The target was the C-terminal domain of a GreA/GreB transcription elongation factor from Clostridia.

Target sequence: MLKDAEVINEEDVQTTEVNVGTTVRIQDLETDEEFSYKIVGTTEADPLNNKISNASPVGKALIGNKVGDEVEIEAPAGKISYKVLAIKK

Starting nanobody, numbered sequentially along the chain: QVQLVESGGGLVQAGGSLRLSCAASGFTISTYAGAWYRQAPGKEREWVAAISANGGITRYADSVKGRFTISRDNAKNTVYLQMNSLKPEDTAVYYCNVRPPPGYDGGPPYWGQGTQVTVSA

In silico complex, binder last:
């Protein structure tokens, strides 16, 4: 039922939602800087090659979000906000 | 070893100017975004300005837009805040903050200890 054109079906949800295996382009809402990262498991994390862990604070906050969503990470030093600009895969 | 040190604060009359510096040591800030925050007595800390790692993008809170300029010199490992046309409402402790890019799991944001800015009427 996830391939139905009525709405985001299962394939569309997986291709339009951030998940492990997807590449996401995000924008830092403080600076407007854009970043692209592939969300991976912790053993595959490689920040120098734009792969972030789904268990990291940013990776965890991004999982399940769609294009246009804003995610907010609470850190001791304040809030960090990103907007999801694009999802691929 | 790793630290951010703010300087340049002080007492100034309304209409005056101050330039704050935030010097990093023990690490290189060229890949970090920079920001300034301030906290007045009895108020929550508020964001003032931000600058991208390469300096190409700057943003400002509405309350300071047109009066404050954030800048950086990555060769000197330093972020600056030029504050012009100061008002008593700008009185606060000013904090420098730098943040690693989102993919950097091992690095916390770094904060300085703050520098006091007092603007007298």
């Amino acid at each position: 039922m996830l391939k139905d054109a009525e709405v985001i079906n299962e394939e569309d949800v997986q291709t339009t939602e951030v998940n492990v295996g997807t590449t996401v382009r995000i924008q830092d809402l403080e600076t407007d800087e854009e970043f692209s990262y592939k969300i991976v498991g912790t053993t595959e994390a490689d920040p120098l090659n734009n792969k972030i862990s789904n268990a990291s604070p940013v990776g965890k906050a991004l999982i399940g979000n769609k294009v246009g969503d804003e995610v907010e990470i609470e850190a001791p030093a304040g809030k960090i906000s990103y907007k999801v600009l694009a999802i691929k895969k | 070893q790793v630290q951010l040190v703010e300087s340049g604060g002080g007492l100034v009359q309304a209409g005056g100017s101050l330039r704050l510096s935030c010097a990093a040591s023990g690490f290189t800030i060229s890949t970090y975004a920079g920001a300034w925050y301030r906290q007045a007595p009895g108020k929550e800390r508020e964001w003032v300005a931000a600058i991208s790692a390469n300096g190409g993008i700057t943003r400002y809170a509405d309350s300071v837009k047109g009066r404050f300029t954030i800048s950086r010199d990555n060769a000197k490992n330093t972020v600056y805040l030029q504050m012009n046309s100061l008002k008593p409402e700008d009185t606060a402790v000013y904090y420098c903050n730098v943040r690693p890019p989102p993919g950097y799991d091992g690095g916390p944001p770094y904060w300085g200890q703050g520098t006091q800015v007092t603007v007298s009427a």

All structures and outcomes here were computed rather than measured, with each effect judged at the predicted interface.

## Step 1: all three CDRs

The binder received A35→N in CDR1, S52→L and R59→F in CDR2, and G103→I in CDR3. The starting design, which served as the baseline, had no reliable pose, so the old residues had no known partners. Placed in the baseline, these edits shifted predicted binding unfavorably. The variant also lacked a dependable pose, leaving no contacts to explain the decline, and it was dropped.

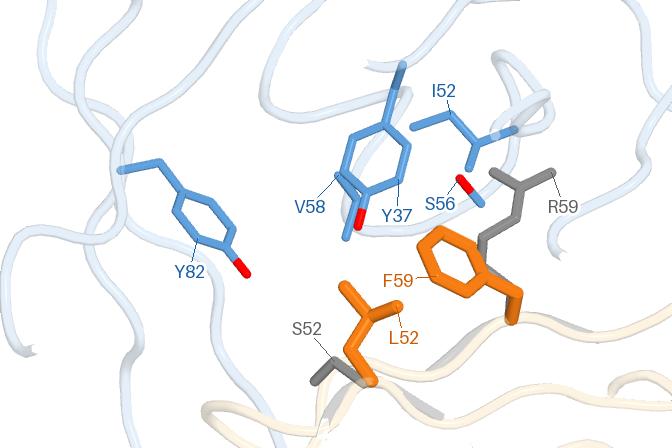
R59→F and S52→L near target Y37, I52, V58 and Y82, with the old binder overlaid on the new pose (old side chains gray, new ones orange, target residues blue). These views use one predicted model apiece and draw its polar contacts as dashes; the description keeps to bonds found in a majority of the models.

## Step 2: CDR2 and CDR3

S52→T and I57→V in CDR2 came with N97→S and Y104→F in CDR3, all at positions without established contacts. Predicted affinity declined from the baseline. Although the substitutions were fairly conservative, the binder still found no settled position, and the cause could not be traced. None was kept.

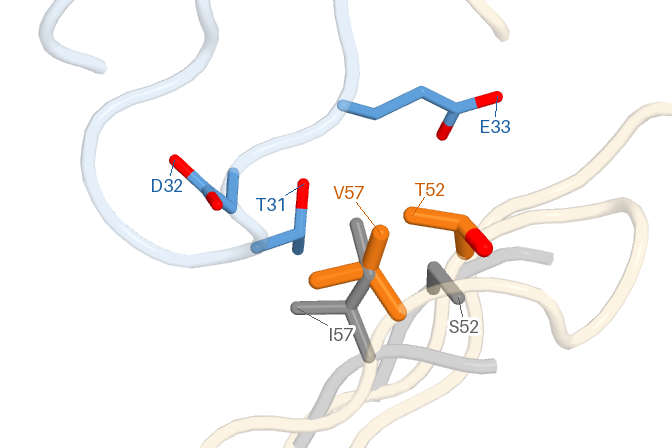
I57→V and S52→T beside target T31, D32 and E33.

## Step 3: all three CDRs

The edits were A35→Y in CDR1, R59→H in CDR2, and P102→F and D105→M in CDR3. Again, the old residues could not be placed against the target. Relative to the baseline, the set was predicted to be detrimental to binding. Adding aromatic and hydrophobic bulk produced no credible pose, so contacts offered no explanation, and the set was discarded.

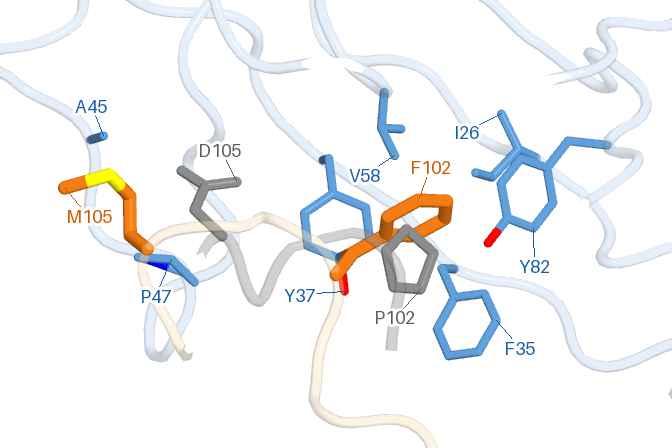
P102→F and D105→M among target I26, F35, Y37, P47, V58 and Y82.

## Step 4: position 99

R99→M replaced a CDR3 arginine, whose partners were unknown, with an uncharged side chain. It moved modelled binding in an unfavorable direction. The target is acidic overall, so losing a positive charge may have hurt, but there was no trustworthy pose to support that inference. R99 stayed.

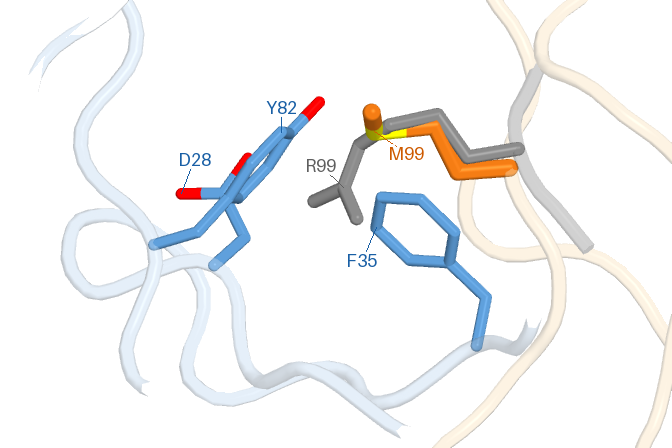
R99→M near target D28, F35 and Y82, with the old binder overlaid on the new pose.

## Step 5: position 109

P109→I changed a proline near the end of CDR3 that had no assignable contacts. Predicted affinity improved greatly over the baseline, and a confident pose emerged.

Binder I109 lay against target A75, A77, G78 and I80 and formed a backbone-to-backbone hydrogen bond with target P76. Isoleucine probably helped in two ways. Its branched side chain suited this small, nonpolar loop surface, and its backbone supplied the amide hydrogen that proline lacks. This variant became the baseline.

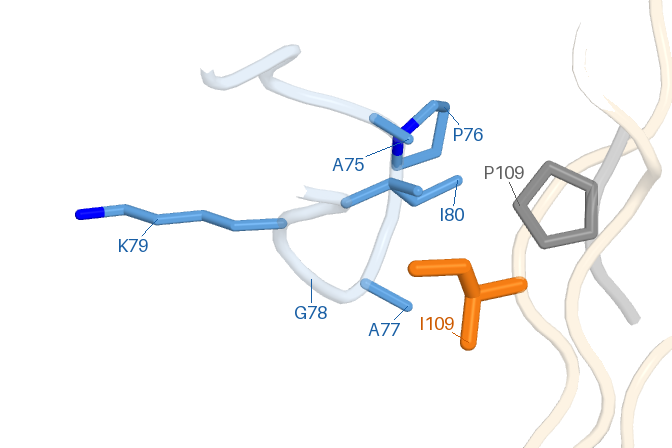
P109→I against the target segment from A75 to I80.

## Step 6: CDR2 and CDR3

I51→V and S52→K in CDR2 accompanied R99→K and P100→E in CDR3. Binder I51 had grazed target T31, and S52 had rested on target E33. R99 had formed salt bridges with target D28 and E30 and leaned on E30 and I80, while P100 had also met I80.

Together the edits were predicted to be strongly detrimental to binding, and the pose became uncertain again. A glutamate beside target I80 and near an acidic patch was a plausible liability, as was a long lysine in place of serine, but neither was isolated. All were rejected.

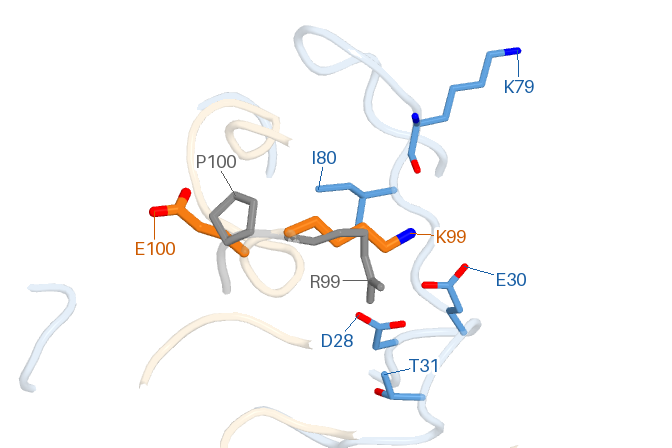
R99→K and P100→E near target D28, E30, T31, K79 and I80, with the variant overlaid on the earlier pose.

## Step 7: CDR2 and CDR3

A53→R in CDR2 was combined with R99→K, D105→V and P108→G in CDR3. Binder A53 had made a backbone hydrogen bond to target E33, and R99 had paired with target D28 and E30. D105 had no persistent partner, and P108 had sat against target P76.

In the baseline, this set shifted predicted binding favorably. R53 kept the backbone bond, added a salt bridge to E33, and lay along target E33 and F35. K99 retained the E30 salt bridge and the contact with target I80. V105 settled against target V58 and I80, while G108 made no lasting contact. Elsewhere, binder P101 reached target F35 and binder Y104 reached target P47.

Trading an idle carboxylate for a valine beside hydrophobic residues was an attractive explanation, though no edit could be credited alone. All four entered the baseline.

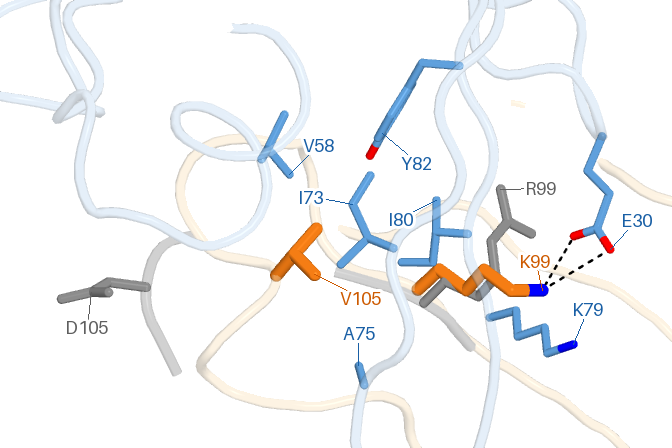
R99→K and D105→V with target E30, V58, I73, I80 and Y82.

## Step 8: position 107

G107→E added an acidic side chain to a CDR3 residue with no regular target contact. Predicted affinity showed no real departure from the baseline. E107 only brushed target P76, suggesting that the charge lay mostly outside the interface. G107 was retained.

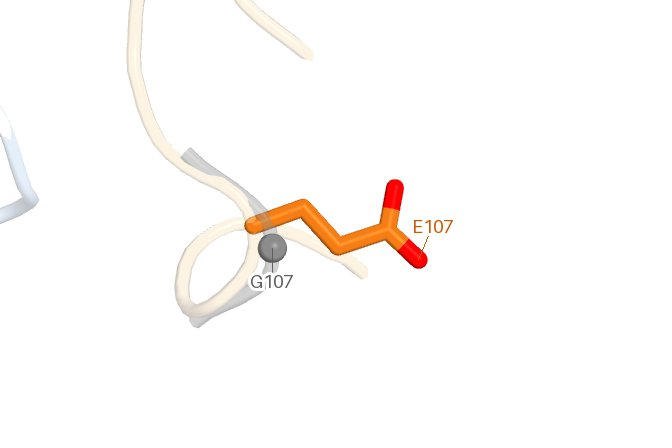
G107→E, with no target residue close enough to be drawn.

## Step 9: position 53

R53→S shortened the CDR2 residue that had bonded to target E33 through both backbone and charge and had touched target F35. Relative to the baseline, the edit was likely neutral for predicted binding. S53 kept the backbone bond and made a further hydrogen bond to E33. The salt bridge disappeared, as did the contacts of binder residues 53 and 101 with F35, so these appeared dispensable. The baseline kept R53.

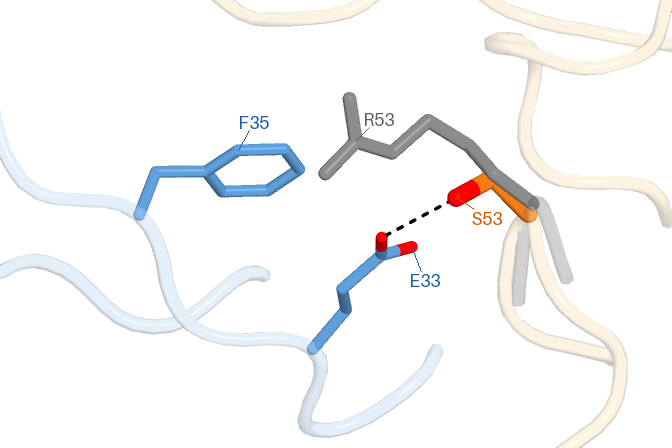
R53→S beside target E33 and F35.

## Step 10: position 109

I109→Y put an aromatic ring where isoleucine had nestled against target A75, A77, G78 and I80. The edit shifted computed binding unfavorably. Y109 still met A75, A77 and I80 but lost G78. Binder W111 gained contact with target A77, and binder P101 left target F35. The flat, longer ring probably fitted this loop less closely than a compact aliphatic group, and I109 stayed.

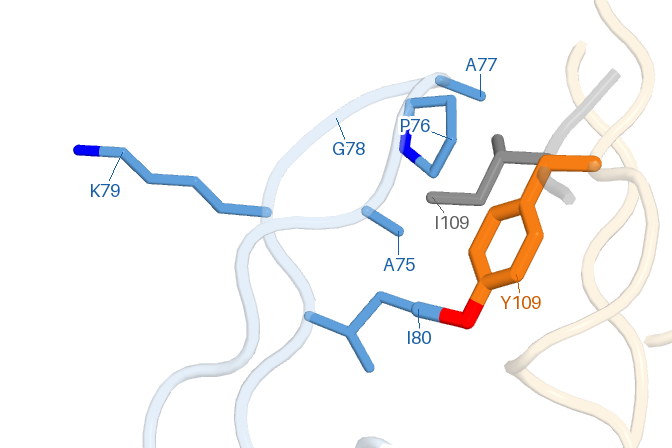
I109→Y against the target segment from A75 to I80.

## Step 11: position 50

A50→F enlarged a CDR2 residue that had sat against target E30 and T31. Predicted affinity fell far below the baseline, and no reliable pose remained. The likeliest reason was crowding, since a space that accommodated a methyl group may have had no room for a phenyl ring. The edit was discarded.

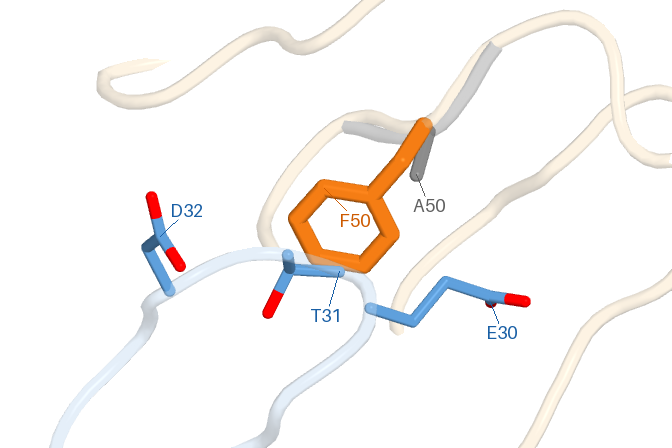
A50→F near target E30, T31 and D32, with the variant overlaid on the earlier pose.

## Step 12: position 50

A50→V made a smaller addition to the same alanine beside target E30 and T31. It was predicted to be detrimental to binding relative to the baseline, though less so than phenylalanine.

V50 still touched both residues, but its neighbors suffered. Binder W47 lost target E30, I57 lost target D32, and R59 lost its hydrogen bond to the backbone of target L29. Even modest bulk seemed to hold this target loop away from the surrounding binder surface. A50 was kept.

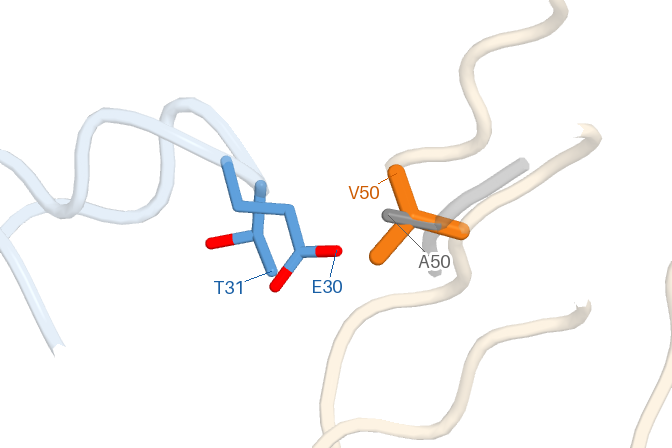
A50→V against target E30 and T31.

## Step 13: CDR2 and CDR3

S52→T and R53→K in CDR2 came with P101→N and G106→Y in CDR3. Binder S52 had touched target E33, and R53 had engaged target E33 and F35. P101 had rested on F35, and G106 had skimmed target P57.

These edits moved predicted binding unfavorably from the baseline. T52 and N101 held their contacts, and Y106 gained a footing on target S56 and P57. However, K53 kept only the salt bridge, losing the backbone bond, and binder I57 slipped off target E33. A looser hold on that strand may have outweighed the tyrosine's new contacts, but the edits could not be separated. None was carried forward.

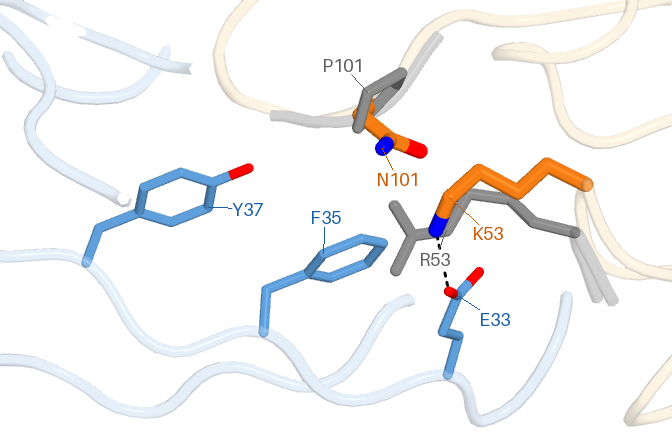
R53→K and P101→N near target E33, F35 and Y37.

## Step 14: position 53

R53→A restored the starting residue in place of the arginine that had paired with target E33 and lain along F35. Predicted affinity stayed about level with the baseline. A53 preserved the backbone bond to E33, while the side-chain contacts went and binder P101 again left target F35.

As with serine, the arginine was hardly missed, which suggested that the gain in step 7 had come from the accompanying edits. R53 remained in the baseline.

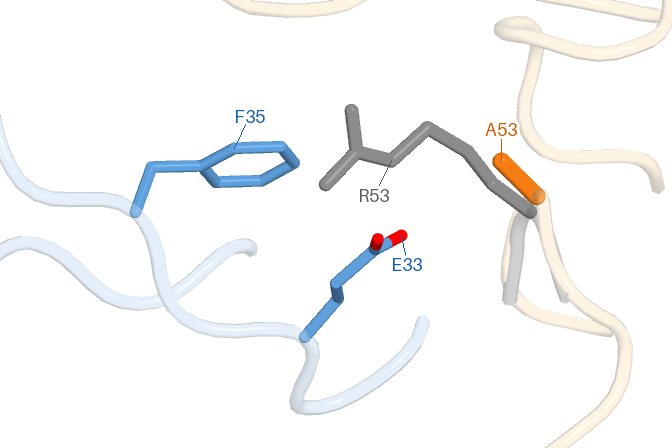
R53→A beside target E33 and F35.

## Step 15: position 103

G103→A added a methyl group to a CDR3 residue whose backbone had hydrogen-bonded to target Y37. Relative to the baseline, it was predicted to be beneficial for binding.

A103 kept that bond and now also pressed against target Y37 and P47. The methyl probably filled a small nonpolar gap, and it may have steadied the loop as well. The isoleucine tried here in step 1 had come with other edits and no usable pose, so the room for larger groups remained unclear. A103 joined the baseline.

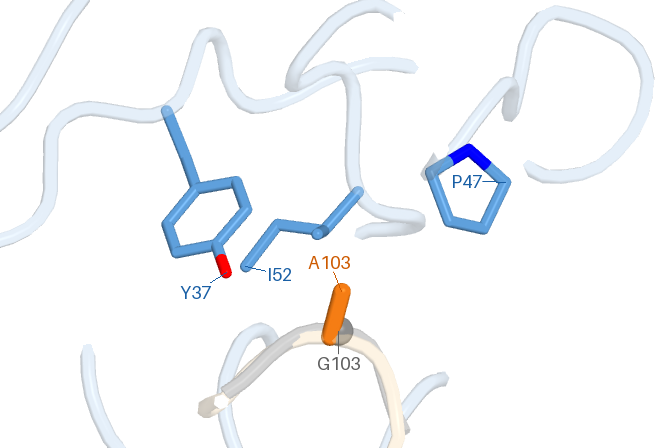
G103→A with target Y37, P47 and I52.

## Step 16: position 99

K99→R returned arginine to CDR3. In the current baseline, lysine had formed salt bridges with target D28 and E30 and lain against E30 and I80. The swap left predicted binding essentially where it was. R99 made the same contacts, so the site appeared to accept either long, positively charged side chain, consistent with the decline seen for methionine. K99 was retained.

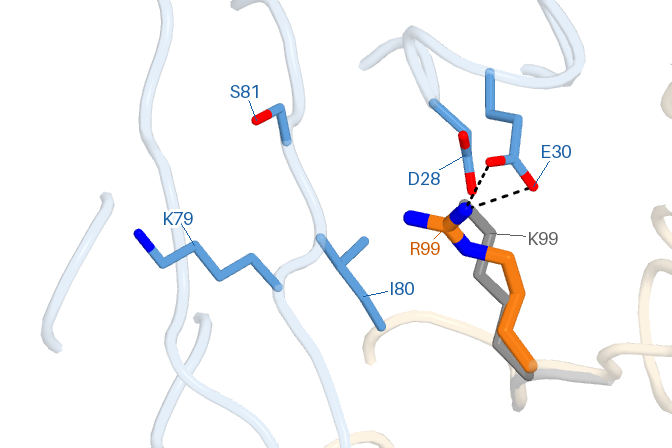
K99→R among target D28, E30, K79, I80 and S81.

## Step 17: CDR2 and CDR3

R53→I in CDR2 was combined with P100→G, G106→R and G108→Q in CDR3. Binder R53 had engaged target E33 and F35. The others had made only glancing contacts: P100 with target Y82, G106 with target P57 and P76, and G108 with P76.

Predicted affinity declined sharply from the baseline. I53 kept the backbone bond and the packing, and G100 still grazed Y82, but R106 and Q108 found no stable partners. Binder K99 lost its packing against target E30, V105 left target V58, and I109 lost its backbone bond to target P76. Replacing a proline and two glycines may have reshaped CDR3 and displaced these unedited residues, although no single edit could be blamed. The set was dropped.

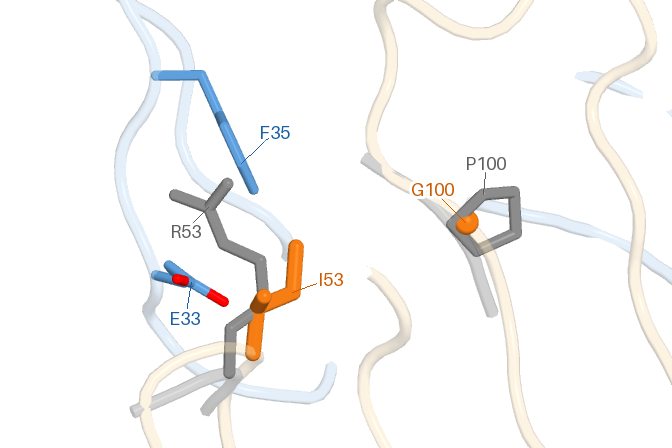
R53→I and P100→G, with target E33 and F35.

## Step 18: CDR3

The edits were N97→Q, P100→S, V105→T and G108→E. Binder V105 had been seated against target V58 and I80, while N97, P100 and G108 had lightly touched target E30, Y82 and P76, respectively.

The combination was predicted to be highly detrimental relative to the baseline. Q97 and S100 kept their faint contacts, and E108 had no steady partner. T105 left its hydrophobic site and only brushed target P57. Once more, binder K99 lost its packing on target E30 and I109 its bond to target P76.

Threonine's hydroxyl probably suited the valine's site poorly. The losses shared with step 17 also pointed toward positions 100 and 108, which both sets had changed, without isolating either. Nothing was kept.

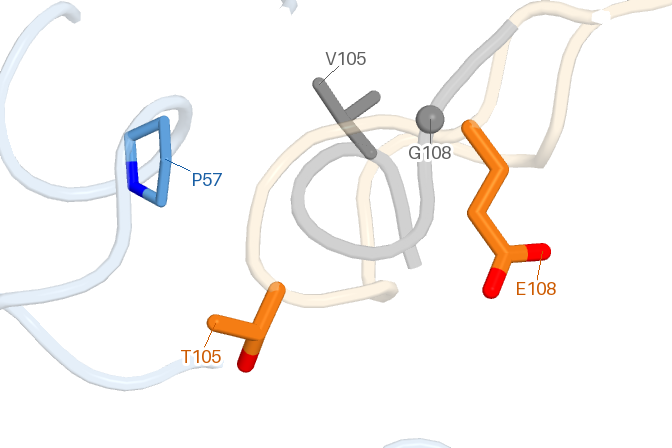
V105→T and G108→E, with target P57 and the old binder overlaid on the new pose.

## Step 19: position 56

G56→S changed a CDR2 residue that had no consistent contact with the target. Placed in the baseline, it left modelled binding about the same. S56 also stayed clear of the target, which probably explained the lack of effect, and G56 was retained.

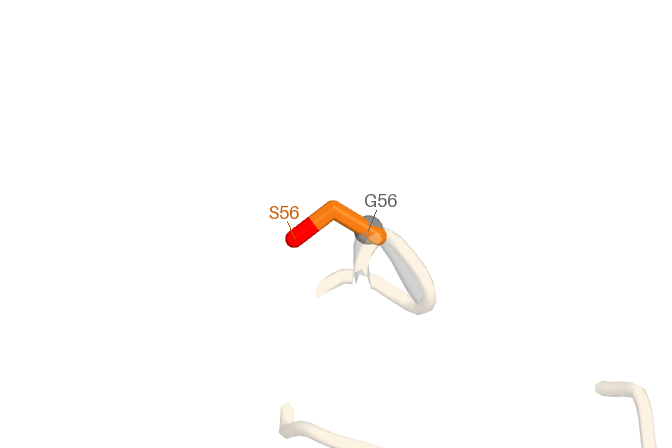
G56→S, with no target residue near enough to be drawn.

## The resulting design

The best design was the one from step 15: QVQLVESGGGLVQAGGSLRLSCAASGFTISTYAGAWYRQAPGKEREWVAAISRNGGITRYADSVKGRFTISRDNAKNTVYLQMNSLKPEDTAVYYCNVKPPPAYVGGGIYWGQGTQVTVSA

It carried A53→R, R99→K, G103→A, D105→V, P108→G and P109→I. Its predicted binding was far better than that of the starting nanobody, and its modelled interface was confident.

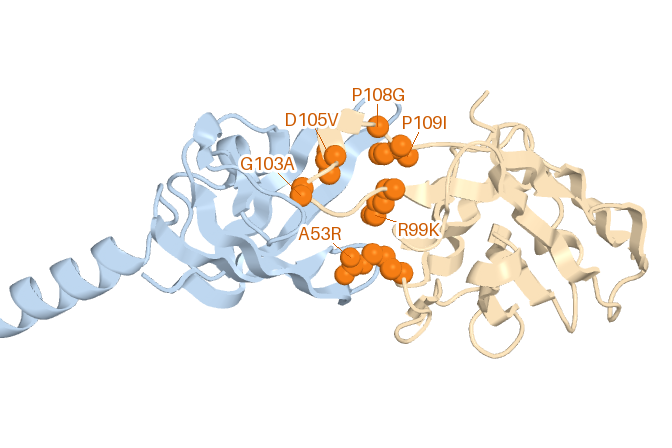
The whole final complex, with the target pale blue, the binder pale orange and the side chains that differ from the start as orange spheres.

## What the target wanted

The predictions favored compact nonpolar side chains along CDR3. The clearest evidence was for isoleucine at binder position 109, against the target's A75–I80 segment and with a backbone bond to P76. Proline and tyrosine both fared worse there. Alanine at 103 outperformed glycine beside target Y37 and P47. Valine at 105 suited target V58 and I80, though it was never tested alone. Binder P102 also lay at the heart of this surface, touching target I26, F35, Y37, V58 and Y82.

At the target's acidic D28–E33 stretch, the predictions favored lysine or arginine at binder position 99 and a residue as small as alanine at 50. Binder Y37 and W47 flanked target E30, I57 met target D32 and E33, and R59 bonded to D32 and the backbone of L29 and E30. At position 53, arginine, serine and alanine served about equally, all keeping the backbone bond to target E33. Positions 56 and 107 tolerated the substitutions tried but gained nothing from them.

The predictions argued against added bulk at 50, proline or tyrosine at 109, and loss of the positive charge at 99. They also suggested caution with P100 and G108, since every variant that replaced either was predicted to bind far worse, although always alongside other edits.